The starting design is a 72-residue minibinder that rests two helices against a GGDEF-domain diguanylate cyclase from Solirubrobacter.

Target sequence: MNRRFVLPGPDVGRLLLDRLIAEGVRYGRDFALVRISVPLGTADAIAPLLSACLRDADVIVRWEADELLALLPATDRPGAERAAERLRECVDVKIAVGAAHWVGDTAYDLLARAEPKH

Starting binder: DELGELVYGLARSAVKIGSKEAMKAVLEVVGTVILAKNGVKKYKELKKLAKKSKKNKKGRDELLKFIKEAVQ

Predicted complex (target, then binder):
């Protein structure tokens, strides 16, 4: 049996983000996201490493060529901060992370608040 | 060098995490670099050490030492 890690792309990421926002609006559920800047050409190697440090309900996708996006359902502001720190420590490679907890934002504004910081 | 430190960091991360999926992804990158830099003989040794690394900590330590030396 041939199984391999597949990293969903930004189209899948946007669909899931829009779904999380819709669920937040309709049901009042918390969620957060983390933007992760990685060294050139390393996203496909780093993504499965970071995925192993996330919960089963969490999703990681490719956001840009050298940027990953982690979507964190059921996550408040302290949880988002803890997840960002966990991801920074997960790998022995220099990455930049930015986290944001959804507070009624559009997808655009939420992503902007999560700009990776070095 | 910068590429060597990056490749070694990926390898250390994969060993620490212990996931088969993560190790496979990382070893593809490491293998490409070792093949380009050191040639087929060292690439074949990497593959042998990668198999040993699944067995115990000594095998994992040997894999990391080999990678560090090959990419420095």
């Amino acid at each position: 049996m041939n199984r391999r890690f597949v990293l969903p792309g930004p189209d899948v990421g946007r669909l899931l983000l829009d779904r999380l926002i819709a669920e937040g609006v309709r049901y009042g559920r918390d969620f957060a996201l983390v933007r992760i800047s990685v060294p050139l050409g390393t996203a496909d190697a780093i993504a499965p490493l970071l995925s192993a440090c996330l919960r089963d309900a969490d999703v990681i996708v490719r956001w840009e060529a050298d940027e990953l996006l982690a979507l964190l359902p059921a996550t408040d502001r302290p949880g988002a901060e803890r997840a960002a720190e966990r991801l920074r420590e997960c790998v022995d490679v220099k990455i930049a992370v930015g986290a944001a907890h959804w507070v009624g934002d559009t997808a655009y504004d939420l992503l902007a608040r999560a700009e990776p910081k070095h | 060098d910068e590429l060597g430190e990056l490749v070694y960091g990926l390898a250390r991360s994969a060993v620490k995490i212990g996931s088969k999926e993560a190790m496979k992804a990382v070893l593809e990158v490491v293998g490409t670099v070792i093949l380009a830099k050191n040639g087929v003989k060292k690439y074949k040794e990497l593959k042998k050490l990668a198999k040993k690394s699944k067995k115990n900590k000594k095998g994992r330590d040997e894999l990391l030492k080999f990678i560090k030396e090959a990419v420095q």

On the binder's first helix, Leu6 and Leu10 lie against a largely nonpolar patch including the target's Val93, while Arg12 and Lys16 form salt bridges with the target's Asp92. The binder's Ser13 and Ile17, with Ala22 and Val26 from the second helix, surround the target's Leu49. All structures and binding effects here are computed, not measured. Each variant is compared with the reference, the best design so far.

## Lysine at 9

Does swapping the binder's glycine 9 to lysine improve binding? No, predicted binding falls sharply. Gly9 only grazes the target's Asp92 and Val93, and with lysine no reliable pose emerges. Despite the acid nearby, a long side chain may not fit comfortably.

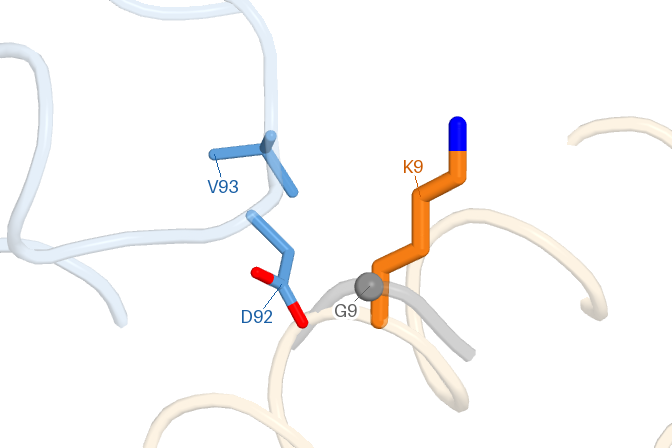
Glycine 9 to lysine by the target's Asp92 and Val93, with the old side chain gray, the new one orange and target residues blue. Only one of the repeated predictions is pictured each time, with dashes for its possible hydrogen bonds; the description keeps to bonds found in a majority of the models.

## Leucine at 22

Does alanine 22 to leucine make a better or a worse binder? A much worse one, by prediction. Ala22 nestles against the target's Pro48 and Leu49, whereas the variant has no convincing placement. Leucine probably overfills a space that suits a methyl group.

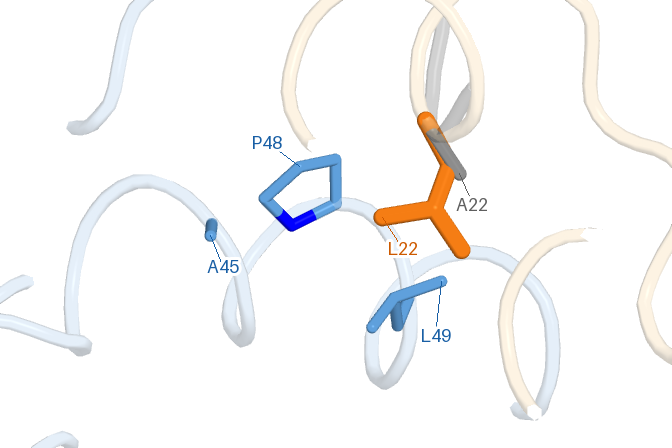
Alanine 22 to leucine, overlaid on the reference pose near the target's Pro48 and Leu49.

## Glutamine at 12

Would arginine 12 to glutamine raise affinity, lower it or leave it alone? Computed affinity drops steeply, and the pose becomes uncertain. Arg12 both leans on the target's Asp92 and pairs with its charge. Shorter, neutral glutamine cannot make that salt bridge, which likely explains the loss.

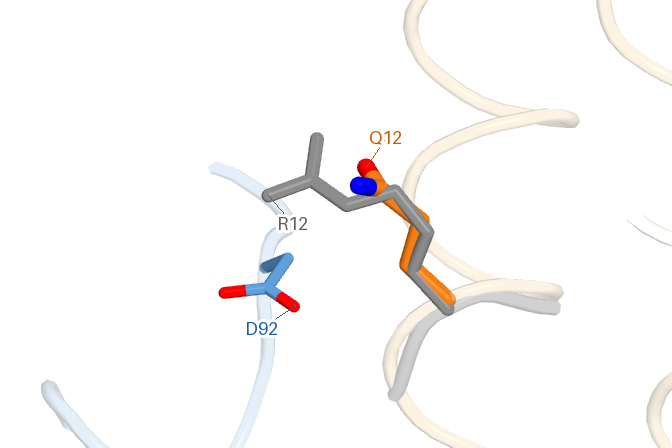
Arginine 12 to glutamine beside the target's Asp92.

## Positions 9, 17 and 26

Do glycine 9 to arginine, isoleucine 17 to threonine and valine 26 to leucine help together? No, modelled binding is far weaker, with no dependable pose. Ile17 and Val26 both cover the target's Leu49, so added polarity or bulk could disturb that cluster, and Arg9 could crowd Asp92. We cannot apportion the blame.

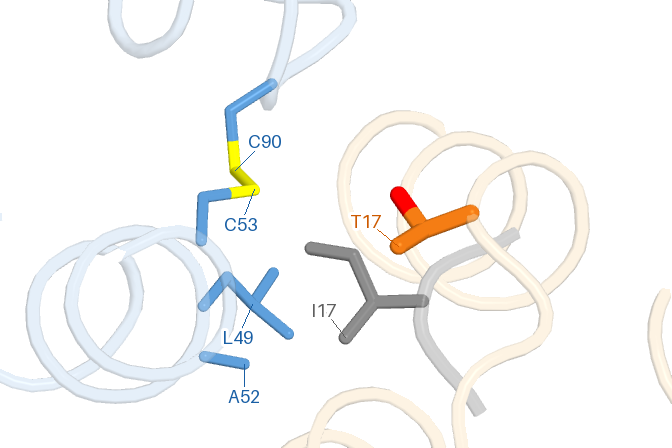
Isoleucine 17 to threonine near the target's Leu49, Ala52 and Cys53.

## Positions 9, 13 and 14

Is the binder better or worse with glycine 9 to arginine, serine 13 to valine and alanine 14 to tyrosine? It is predicted to be far worse and finds no clear pose. Valine lacks the hydroxyl of Ser13, which hydrogen-bonds to the backbone of the target's Asp92. Two tiny residues that skim the target also become bulky, so any of the swaps could be responsible.

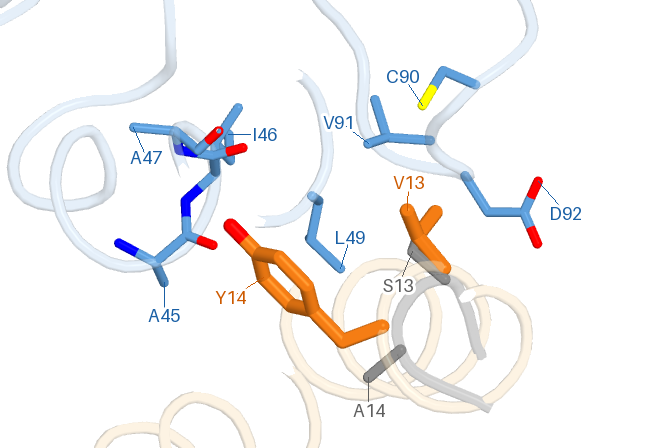
Serine 13 to valine and alanine 14 to tyrosine, overlaid on the reference pose near the target's Leu49 and Asp92.

## Isoleucine at 24

How would you class lysine 24 to isoleucine: enhancing, reducing or neutral? It enhances predicted affinity. Lys24 has no lasting target contact, but isoleucine touches the target's Asn2, and the binder's Glu28 gains a salt bridge to the target's Arg4. Removing a positive charge may make this arginine-bearing stretch easier to approach. This variant becomes the reference.

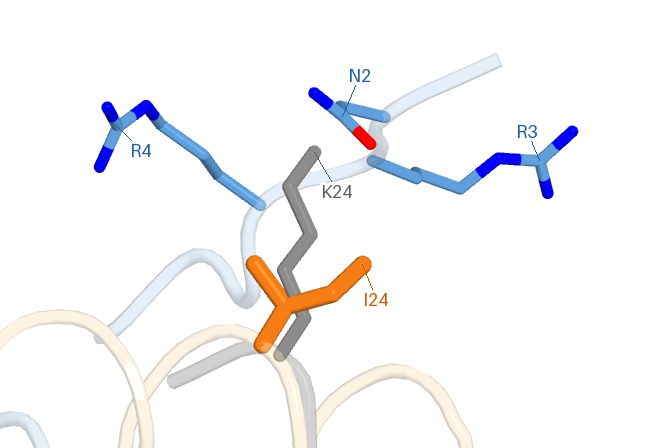
Lysine 24 to isoleucine by the target's Asn2, Arg3 and Arg4.

## Positions 12, 22 and 25

Do arginine 12 to glutamate, alanine 22 to leucine and alanine 25 to arginine strengthen binding? No, computed binding is much poorer, and no trustworthy pose remains. Glutamate puts like charge beside the target's Asp92, Leu22 already fares badly alone, and Arg25 adds bulk where alanine brushes the target's helix. Their shares cannot be separated.

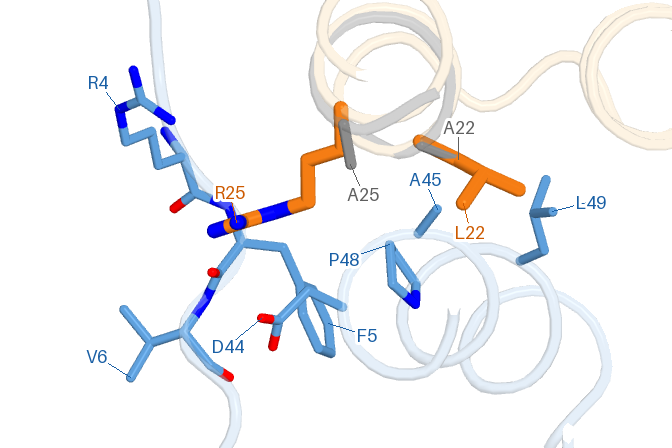
Alanine 22 to leucine and alanine 25 to arginine, overlaid on the reference pose near the target's Asp44, Pro48 and Leu49.

## Valine at 25

Does alanine 25 to valine give a better or a worse binder? A worse one, in the model. Alanine lightly touches the target's Asp44, Ala45 and Pro48, while valine presses on the latter two. More contact does not explain a loss, though valine's branched shape may strain the fit or the binder's helix.

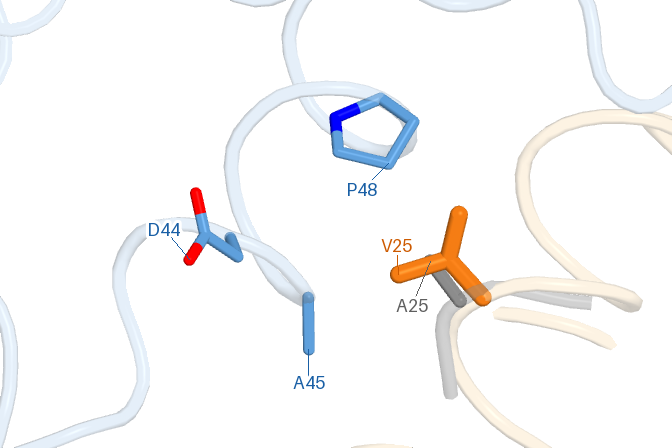
Alanine 25 to valine facing the target's Asp44, Ala45 and Pro48.

## Positions 17, 22 and 29

What happens to affinity with isoleucine 17 to leucine, alanine 22 to phenylalanine and valine 29 to isoleucine? It is expected to fall greatly, and the pose is unresolved. The original residues meet the target's Leu49, Pro48 and, faintly, Ala45. A ring at 22 is a plausible culprit, given the result with leucine there, but it is not tested alone.

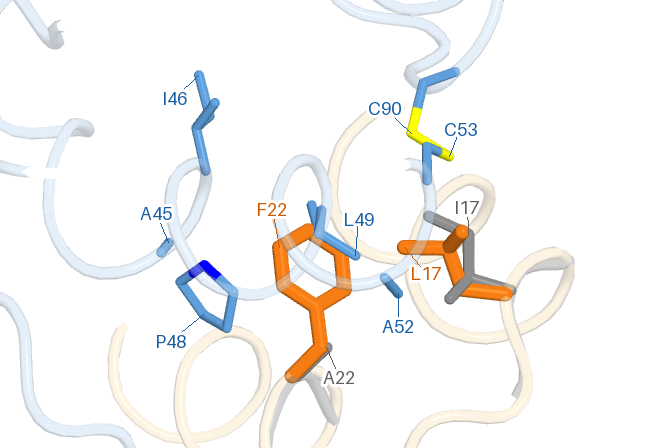
Isoleucine 17 to leucine and alanine 22 to phenylalanine, overlaid on the reference pose near the target's Pro48 and Leu49.

## Tyrosine at 28

Does glutamate 28 to tyrosine improve binding? No, the prediction is far weaker binding. The salt bridge to the target's Arg4 disappears, and tyrosine finds no stable partner. The binder's Arg12 also stops packing against the target's Asp92, suggesting that the disturbance spreads across the interface.

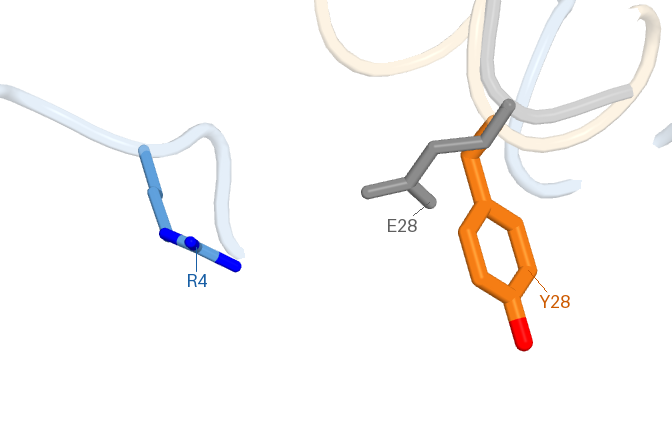
Glutamate 28 to tyrosine near the target's Arg4.

## Leucine at 21

Is glutamate 21 to leucine a change for better or worse? For better, as modelled. Glutamate hardly reaches the target's Arg3 and Phe5, whereas leucine settles against Arg3, Arg4 and Phe5. The aromatic ring and the arginines' hydrocarbon stems probably offer it a nonpolar surface. Leu21 joins Ile24 in the reference.

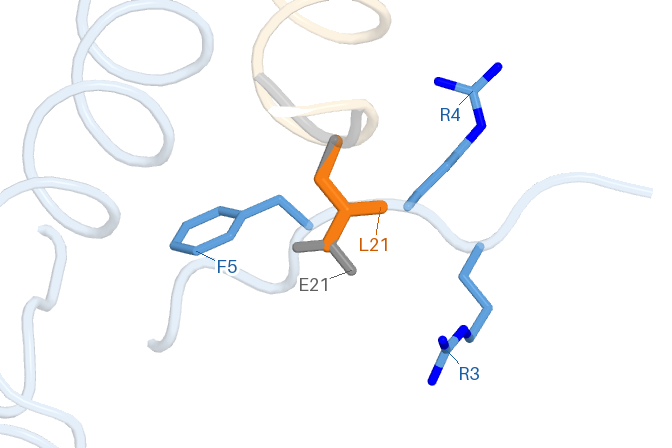
Glutamate 21 to leucine beside the target's Arg3, Arg4 and Phe5.

## Lysine at 28

Does glutamate 28 to lysine enhance affinity, reduce it or do neither? It greatly reduces predicted affinity, leaving no credible pose. Glutamate pairs with the target's Arg4, so reversing the charge presumably turns attraction into repulsion.

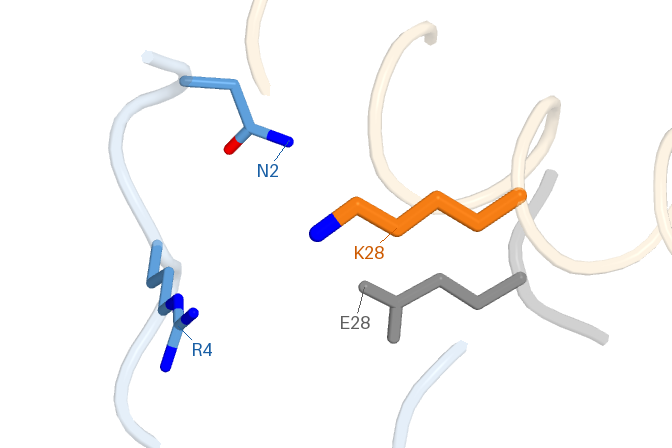
Glutamate 28 to lysine near the target's Asn2 and Arg4.

## Lysine at 45

Does the binder's glutamate 45 to lysine tighten binding? No, computed binding stays about the same. Neither side chain, out on the third helix, keeps contact with the target, which may be why the reversal matters little. The reference stands.

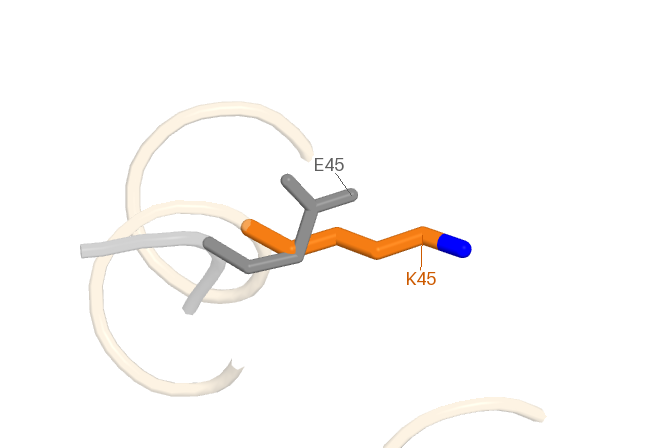
Glutamate 45 to lysine, with no target residue close enough to draw.

## Positions 17, 43 and 45

Do isoleucine 17 to valine, tyrosine 43 to histidine and glutamate 45 to lysine make a better or a worse binder? A better one, by prediction. Valine keeps isoleucine's contact with the target's Leu49, and the two third-helix positions engage the target neither before nor after. These contacts do not explain the gain. Lys45 alone is neutral, but neither other swap is isolated, and all three enter the reference.

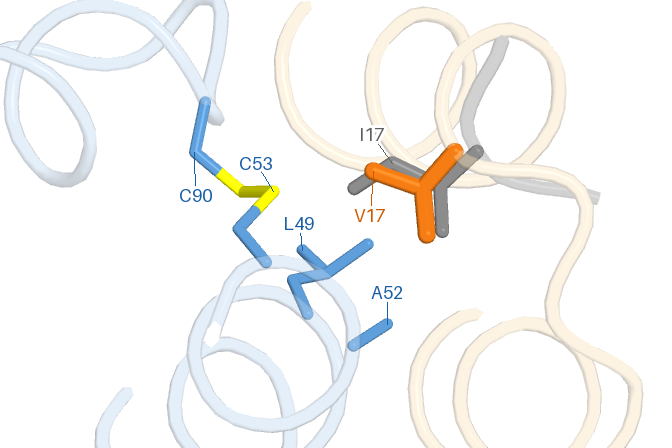
Isoleucine 17 to valine near the target's Leu49, Ala52 and Cys53.

## Lysine at 9 in a new setting

On this reference, is glycine 9 to lysine enhancing, reducing or neutral? It reduces modelled affinity. This time a pose holds, with lysine lying against the target's Asp92, which glycine only skims, but no salt bridge appears for it. With the binder's Arg12 and Lys16 already serving that acid, another long cation may simply crowd the site.

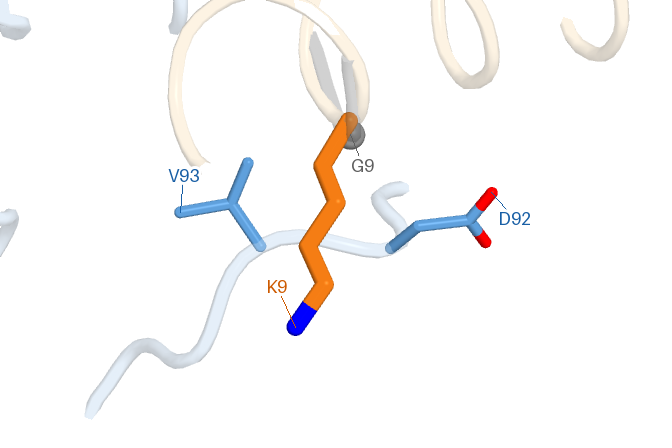
Glycine 9 to lysine beside the target's Asp92 and Val93.

## Aspartate at 28

Does glutamate 28 to aspartate improve binding? No, expected binding is about level, and the reference keeps glutamate. The shorter acid still bridges to the target's Arg4. Set beside tyrosine and lysine, this suggests that charge matters more here than length.

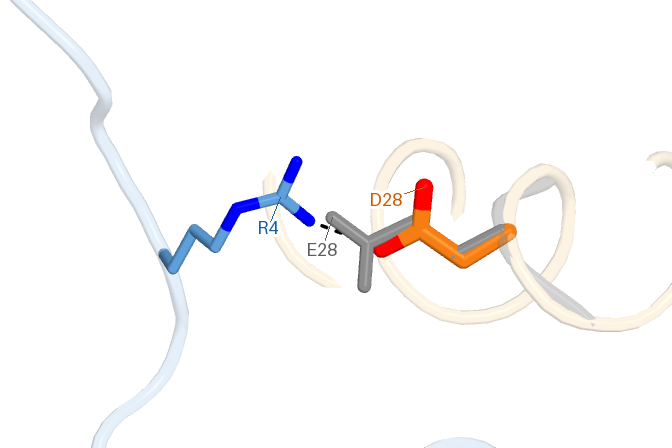
Glutamate 28 to aspartate near the target's Arg4.

## What the target asks for

The best design carries Val17, Leu21, Ile24, His43 and Lys45. It has a confidently modelled interface and is predicted to bind far better than the starting design.

Final binder: DELGELVYGLARSAVKVGSKLAMIAVLEVVGTVILAKNGVKKHKKLKKLAKKSKKNKKGRDELLKFIKEAVQ

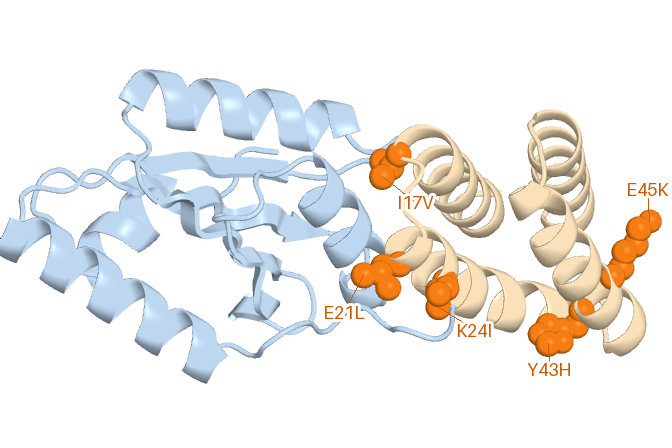
The whole final complex, with the target pale blue, the binder pale orange and side chains that differ from the start as orange spheres.

The predictions favor a compact nonpolar core. The binder's Leu6 and Leu10 cover the target's Val93 and its surroundings, while Val17, Ala22 and Val26 enclose the target's Leu49. The binder's Ser13 touches that leucine too and hydrogen-bonds to the backbone of Asp92.

Around this core, they favor matched charges: the binder's Arg12 and Lys16 at the target's Asp92, and either acid at binder position 28 for the target's Arg4. Nonpolar residues are preferred at binder positions 21 and 24. Leu21 rests on the target's Arg3 and Arg4, although Ile24 is not among the final design's main contacts.

They disfavor losing the charge at binder position 12 or 28, and enlarging Gly9, Ala22 or Ala25. At those small residues, even a swap that adds contact can lower predicted affinity.